# Reviewing a nanobody interface on GMP synthase

An arginine projected from a helix at the modelled binding site on GMP synthase (glutamine-hydrolyzing), offering both a positive charge and a long stem to pack against. Structures and binding outcomes alike were computed, not measured.

Target sequence: MERKKCVLIGEVAAEKVKIVQEADAIYREEVAKAGVEGLGQYFAALTNMRSVGVMGDGRNYDYAIALRAVMTSDFMTAESAQLPWEVLQKTTSRIVNEVKGVNRVLYDCTGKPPATIEWE

Starting nanobody: EVQLVESGGGLVQAGGSLRLSCAASGFTLSIYTTDWYRQAPGKQRVVVASILSSGRLIYSNSVKGRFTISRDNAKNTVYLQMNSLKPEDTAVYYCAALKAGVDGSMYDYWGQGTQVTVSS

A model of the two together, with the target as the first chain:
Amino acid sequence: MERKKCVLIGEVAAEKVKIVQEADAIYREEVAKAGVEGLGQYFAALTNMRSVGVMGDGRNYDYAIALRAVMTSDFMTAESAQLPWEVLQKTTSRIVNEVKGVNRVLYDCTGKPPATIEWE
Amino acid sequence: EVQLVESGGGLVQAGGSLRLSCAASGFTLSIYTTDWYRQAPGKQRVVVASILSSGRLIYSNSVKGRFTISRDNAKNTVYLQMNSLKPEDTAVYYCAALKAGVDGSMYDYWGQGTQVTVSS
């Protein structure tokens, strides 16, 4: 295993954690500022995809953040929350502009069932 | 084994105060986001306060200014100081620890809950 490859792998893992934590903080702030009521779990997660972006010097490859919010009254079922579009737009704008390494934000509209609340 | 244990609930008159504790064992709370949720009978479980791994604090509008979340890293415990309590604050309060979602995964741990009852 090459030395550069090991260093890059470790550096990428630390970068991913920072990206997710910063994106999640922004998301939680915007949800709270908007006064959204009735949410159960909500969080930002880093996807495995690399997203092509456009910058002044051409294209780059950054990460995509997936946002999740659910409404639940038990631990067996959950519905995807219908967040106000303005909250999603503001959250997206802040994440893309403030979190280095992210150029795309997604929202998980899936319920439980069929999916789990979290991604694996 | 991982556990979260809530304590400090009880019966209190409106305008009173309570301090809830969420003690963790088997993992270090400070590297997770810790949330307080509440669920009134027949209602959905909703998030009311969060302390991020960075130490940043997030509150729902319904409790902002009245509740304070804090963390004591030496005791591996998160607190919810609840002041100016109202009958509508009556609920089972849960704490949960949420791991940052890297590679699309996010894990959470839940306490069993502590009852808070606010009489008028």

Numbering ran sequentially along each chain, without an antibody scheme. The arginine, target Arg28, initially met binder Thr33, Asp35 and Ile58, while the binder's CDR3 loop reached target Lys16, Val17, Gln41, Phe43 and Leu46. Each design was made from, and compared with, the best so far, called the template.

## 1. Thr33 to Ala

Binder Thr33 in CDR1, which rested against target Arg28, became Ala. On a quick pass, the swap seemed to hurt predicted binding badly. No reliable pose emerged. Ala lacks threonine's hydroxyl and branching methyl, so it may have left the arginine poorly supported.

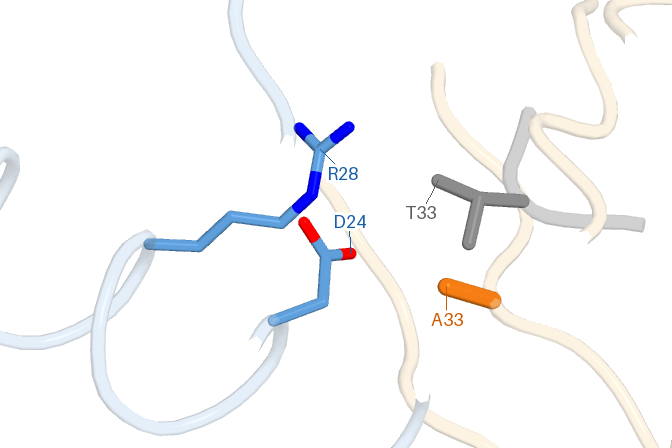
Binder Thr33 to Ala near target Asp24 and Arg28, with the old side chain gray, the new one orange and target residues blue. Dashes in these pictures mark polar contacts in a single prediction; the description keeps to bonds found in a majority of the models.

## 2. Ser54 to Thr

Binder Ser54 in CDR2, which had no consistent target partner, became Thr. The resulting complex was predicted to bind more tightly than the template, and the swap was carried forward.

Thr54 only grazed target Ala25. Elsewhere, the backbone of binder Ile31 gained a hydrogen bond to target Gln21, and binder Tyr37 and Leu52 settled against target Gln41 and Arg28 respectively, while binder Ile58 left target Glu29. The added methyl probably acted indirectly, by adjusting how the loop sat.

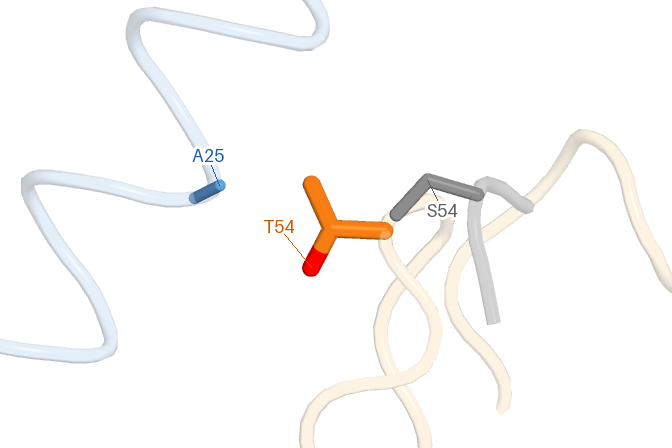
Binder Ser54 to Thr beside target Ala25.

## 3. Ile31 to Leu and Ser50 to Glu

Binder Ile31 in CDR1, whose backbone bonded to target Gln21, became Leu, and Ser50 in CDR2, which brushed target Arg28, became Glu. Set against the template, the design's predicted binding was far inferior. It could not be placed with confidence. Glu might seem a natural partner for arginine, but it may have lacked room, or Leu may have disturbed CDR1.

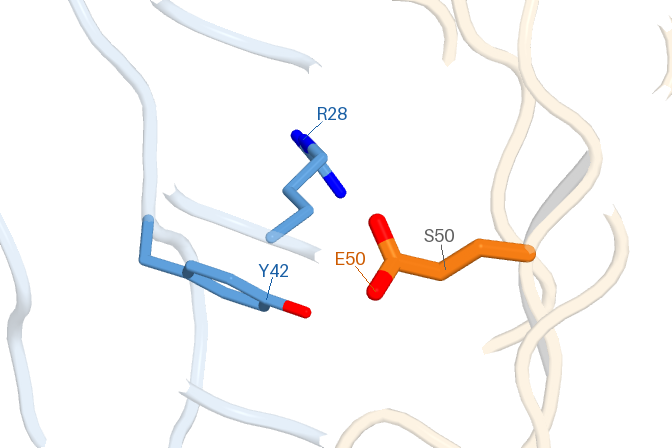
Binder Ser50 to Glu, laid onto the template's pose near target Arg28 and Tyr42.

## 4. Leu52 to Trp and Tyr107 to Glu

Binder Leu52 in CDR2, lying against target Ala25 and Arg28, became Trp, while Tyr107 in CDR3, just reaching target Glu120, became Glu. The pair appeared to weaken modelled binding severely, leaving no dependable pose. The bulky indole may have crowded the helix, and the new acid may have repelled target Glu120.

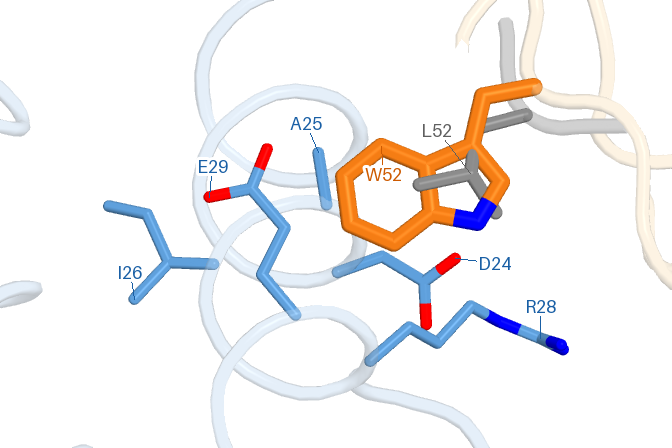
Binder Leu52 to Trp, laid onto the template's pose near target Ala25, Arg28 and Glu29.

## 5. Thr33 to Gly

Binder Thr33, the CDR1 neighbor of target Arg28, became Gly. This complex was expected to bind far less tightly than the template, and its geometry was uncertain. Gly adds backbone flexibility, but Ala had also fared badly, so lost side-chain packing was the simpler explanation for both.

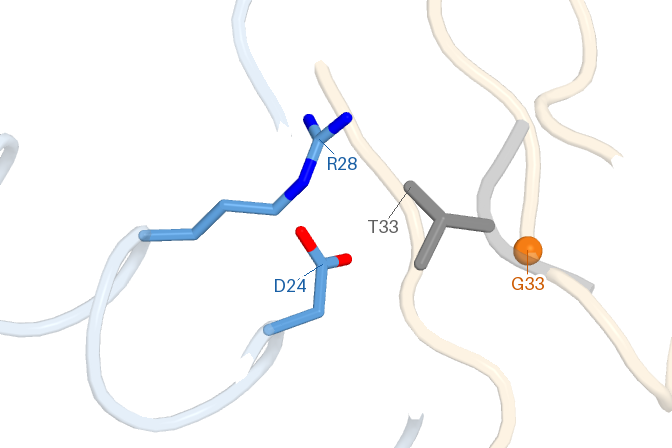
Binder Thr33 to Gly, overlaid on the template's pose near target Asp24 and Arg28.

## 6. Leu52 to Asn and Gly101 to Asn

Asn replaced both binder Leu52, which contacted target Ala25 and Arg28, and Gly101 in CDR3, which shared a backbone hydrogen bond with target Leu46. Compared with the template, computed binding was inferior.

Asn52 only skimmed target Gln21 and Ala25, and Asn101 found no lasting partner. In a shifted pose, binder framework residues Gln44, Val46 and Val47 met target Gly38, Glu37 and Ala32, while binder Ile31 lost its hydrogen bond and Tyr37 left target Gly40 and Gln41. Polar Asn52 may have covered the helix less well than Leu, although the swaps were not separated.

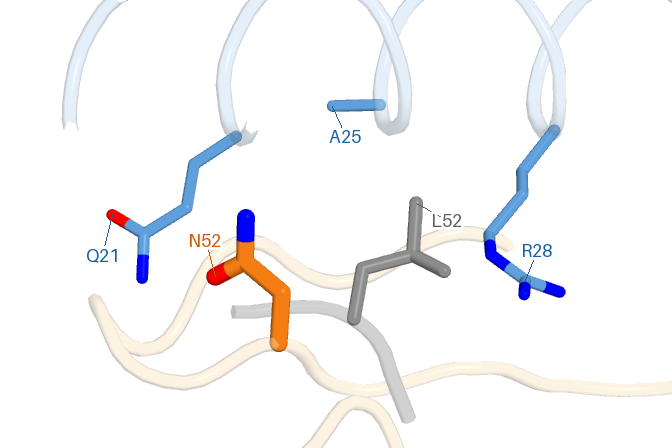
Binder Leu52 to Asn with target Gln21, Ala25 and Arg28.

## 7. Leu52 to Trp and Val102 to Gln

Binder Leu52, beside target Ala25 and Arg28, became Trp, and Val102 in CDR3, nestled against target Lys16 and Val17, became Gln. A first look at the prediction suggested a large loss of binding. No credible pose was found. Both Trp52 designs were consistent with crowding, though Gln102 also brought a polar amide to a largely nonpolar contact.

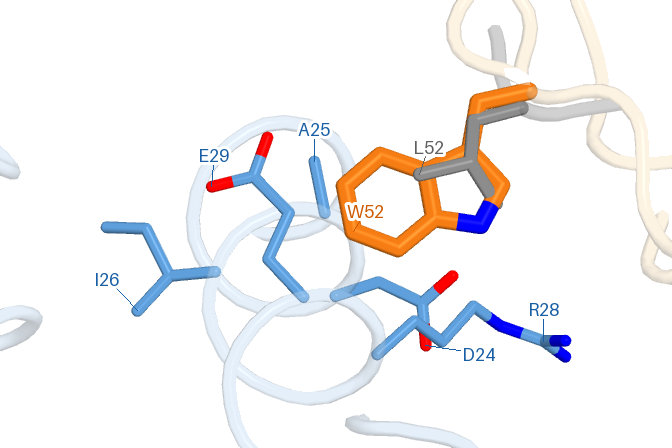
Binder Leu52 to Trp, superposed on the template's pose along target Asp24, Ala25, Ile26, Arg28 and Glu29.

## 8. Tyr107 to Ile

Binder Tyr107, in marginal contact with target Glu120, became Ile. The complex was predicted to bind about as tightly as the template, which was retained. Ile107 lightly touched target Cys6, and binder Ile31 lost its bond to target Gln21. Neither that bond nor the aromatic ring appeared essential.

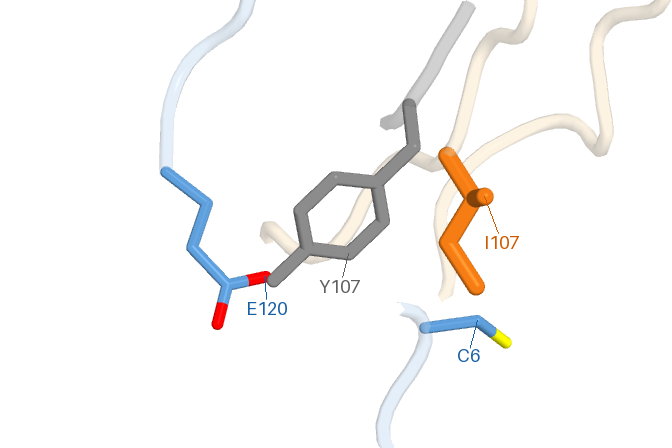
Binder Tyr107 to Ile with target Cys6 and Glu120.

## 9. Gly104 to Arg

Binder Gly104 in CDR3, hydrogen-bonded backbone to backbone with target Leu46, became Arg. Beside the template, its modelled binding was much poorer, with no trustworthy pose. Glycine lets backbones approach closely, and a long charged side chain probably did not fit there.

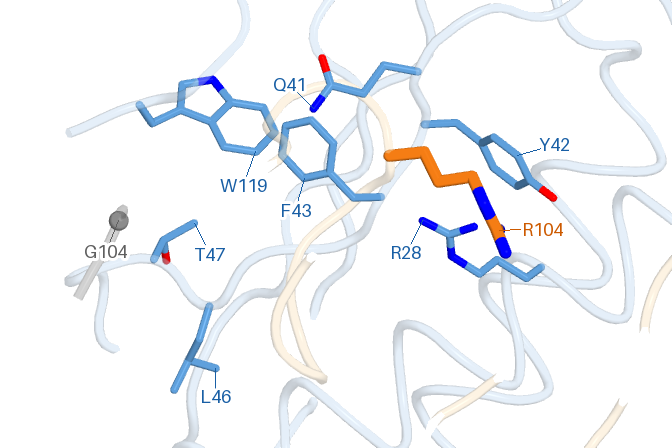
Binder Gly104 to Arg, laid onto the template's pose near target Phe43, Leu46 and Trp119.

## 10. Asp35 to Trp and Arg56 to Asn

Binder Asp35 in CDR1 became Trp, and Arg56 in CDR2 became Asn. They had formed salt bridges with target Arg28 and Glu29 respectively. The swaps seemed to damage predicted binding heavily, and no convincing complex resulted. Removing both complementary charges was a likely cause, perhaps compounded by tryptophan's bulk.

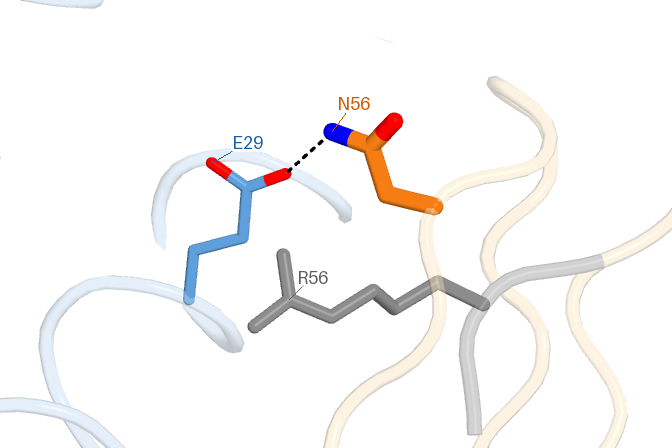
Binder Arg56 to Asn beside target Glu29.

## 11. Ile58 to Arg and Val102 to Leu

Binder Ile58 in CDR2, seated on target Arg28 and Ala32, became Arg, and Val102, against target Lys16 and Val17, became Leu. The complex was computed to bind much less tightly than the template, and its pose remained unresolved. Arg58 may have been repelled by target Arg28, or Leu may have been too long for valine's niche.

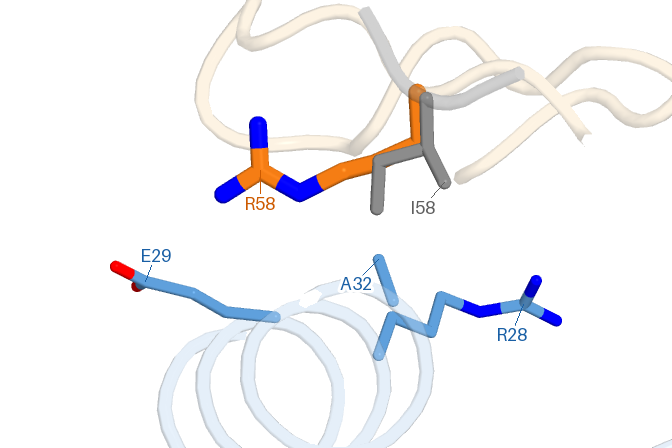
Binder Ile58 to Arg with target Arg28, Glu29 and Ala32.

## 12. Gly101 to Asn and Asp108 to Gln

In CDR3, binder Gly101, backbone-bonded to target Leu46, became Asn, and Asp108, which touched and hydrogen-bonded to target Gln41, became Gln. Set against the template, predicted binding was superior, and both swaps were carried forward alongside Thr54.

Gln108 kept those contacts and added a hydrogen bond to the backbone of target Gly40, while Asn101 had no stable partner. The pose shifted: binder Gln44 met target Gly38, binder Arg45 formed a backbone hydrogen bond with that glycine, and binder Val47 reached target Ala32. Binder Ile31 and Tyr37 lost the same contacts as in design 6.

Glutamine's longer, neutral side chain plausibly suited the start of this strand. However, design 6 shared Asn101 and a similar shift, so neither swap could take sole credit.

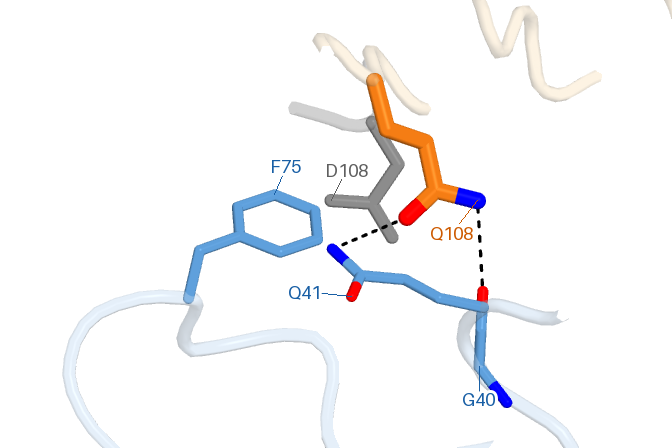
Binder Asp108 to Gln near target Gly40, Gln41 and Phe75, with the old binder laid onto the new pose.

## 13. Ser50 to Tyr and Gln108 to Leu

Binder Ser50, now grazing target Tyr42, became Tyr, and Gln108, bonded to target Gly40 and Gln41, became Leu. On a quick pass, predicted binding seemed to fall sharply.

Tyr50 hydrogen-bonded to target Tyr42 and the backbone of target Arg28, but Leu108 kept only packing against target Gln41. The binder moved, and its framework released target Gly38 and Ala32. These losses may have outweighed the new contacts, or the tyrosine may have wedged the binder out of position.

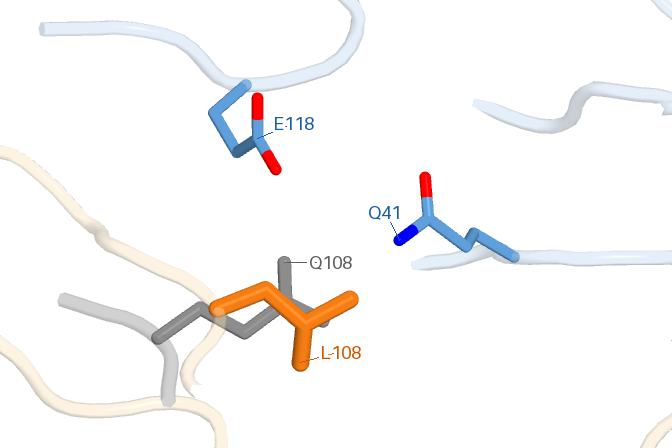
Binder Gln108 to Leu near target Gln41 and Glu118, with the old binder laid onto the new pose.

## 14. Ser105 to Asn and Gln108 to Asp

Binder Ser105 in CDR3, just touching target Glu118, became Asn, and Gln108, the partner of target Gly40 and Gln41, returned to Asp. The complex was expected to bind far more weakly than the template.

It adopted a different pose, with Asn105 against target Glu120. Asp108 still bonded to target Gln41 but missed Gly40 and sat close to target Glu118. Shorter reach and charge repulsion were plausible causes, though Asn105 may have contributed.

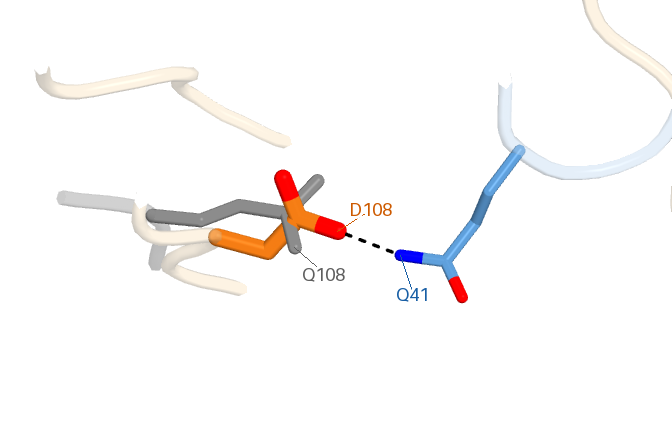
Binder Gln108 to Asp beside target Gln41, with the old binder overlaid on the new pose.

## 15. Ser105 to Trp and Met106 to Glu

Binder Ser105, at the edge of target Glu118, became Trp, and Met106, lying across target Gln41 and Phe43, became Glu. Relative to the template, computed binding was far inferior.

Trp105 met target Glu120, and Glu106 lay against target Phe43 and Glu118. The pose shifted, costing the framework its hold on target Gly38 and Ala32. A carboxylate between an aromatic ring and another acid was probably a poor substitute for methionine, though the Trp could also have mattered.

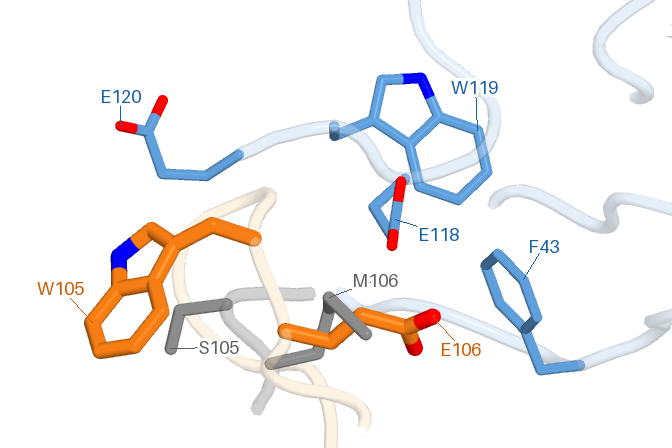
Binder Ser105 to Trp and Met106 to Glu near target Phe43, Glu118, Trp119 and Glu120, with the old binder on the new pose.

## 16. Arg56 to Lys and Gly104 to Ala

Binder Arg56, which touched target Ala25 and paired with Glu29 near the target's like-charged Arg94, became Lys. Binder Gly104, now skimming target Phe43, Ala45, Ile117 and Trp119, became Ala. Together they appeared to reduce predicted binding.

Lys56 kept the salt bridge, and Ala104 pressed against target Lys16 and Leu46. Binder Ile31 and Tyr37 regained their earlier contacts, while the framework left target Gly38 and Ala32. Either modest swap may have tipped the binder toward its older arrangement.

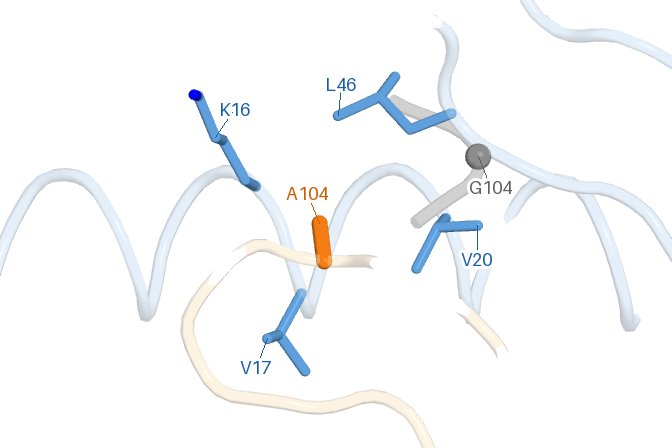
Binder Gly104 to Ala near target Lys16, Val17, Val20 and Leu46, with the old binder on the new pose.

## The final design and the site's preferences

Design 12 was the best overall, carrying Ser54 to Thr, Gly101 to Asn and Asp108 to Gln. It was predicted to bind far better than the starting nanobody, with a confidently modelled interface.

Final sequence: EVQLVESGGGLVQAGGSLRLSCAASGFTLSIYTTDWYRQAPGKQRVVVASILSTGRLIYSNSVKGRFTISRDNAKNTVYLQMNSLKPEDTAVYYCAALKANVDGSMYQYWGQGTQVTVSS

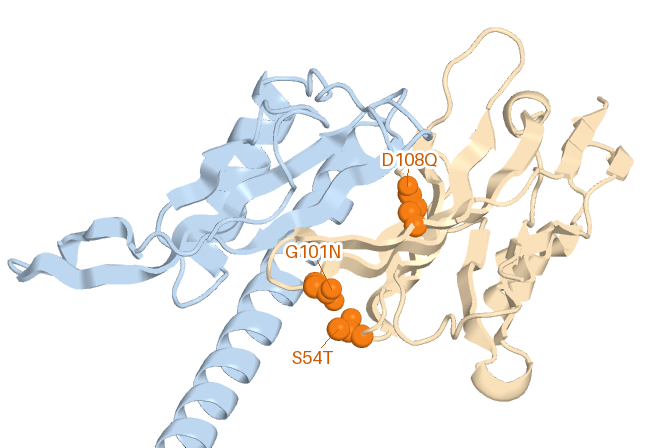
The whole final complex, with the target pale blue, the binder pale orange and side chains that differ from the start as orange spheres.

Along the target helix, the predictions favored surrounding Arg28 with binder Thr33 and Ile58 for packing and Asp35 for charge. They also favored an aliphatic Leu52 against target Ala25, Thr54 near target Gln21, and a positive Arg56 opposite target Glu29.

In CDR3, they favored a compact Val102 against target Lys16, Val17, Val20 and Leu46, Gly at 104, and nonpolar Leu98, Ala100 and Met106 over target Phe43. Neutral Gln108, introduced with Asn101, supplied hydrogen bonds to target Gly40 and Gln41, while the framework engaged target Ala32, Glu37 and Gly38. Binder position 107 tolerated Ile.

The clearest things to avoid were shrinking binder Thr33 and placing Arg at 104. With less certainty, because the swaps came in pairs, the predictions also disfavored larger residues at binder positions 50, 52 and 102, acids at 106 or 108, a positive charge at 58, and removal of the salt bridges to the helix.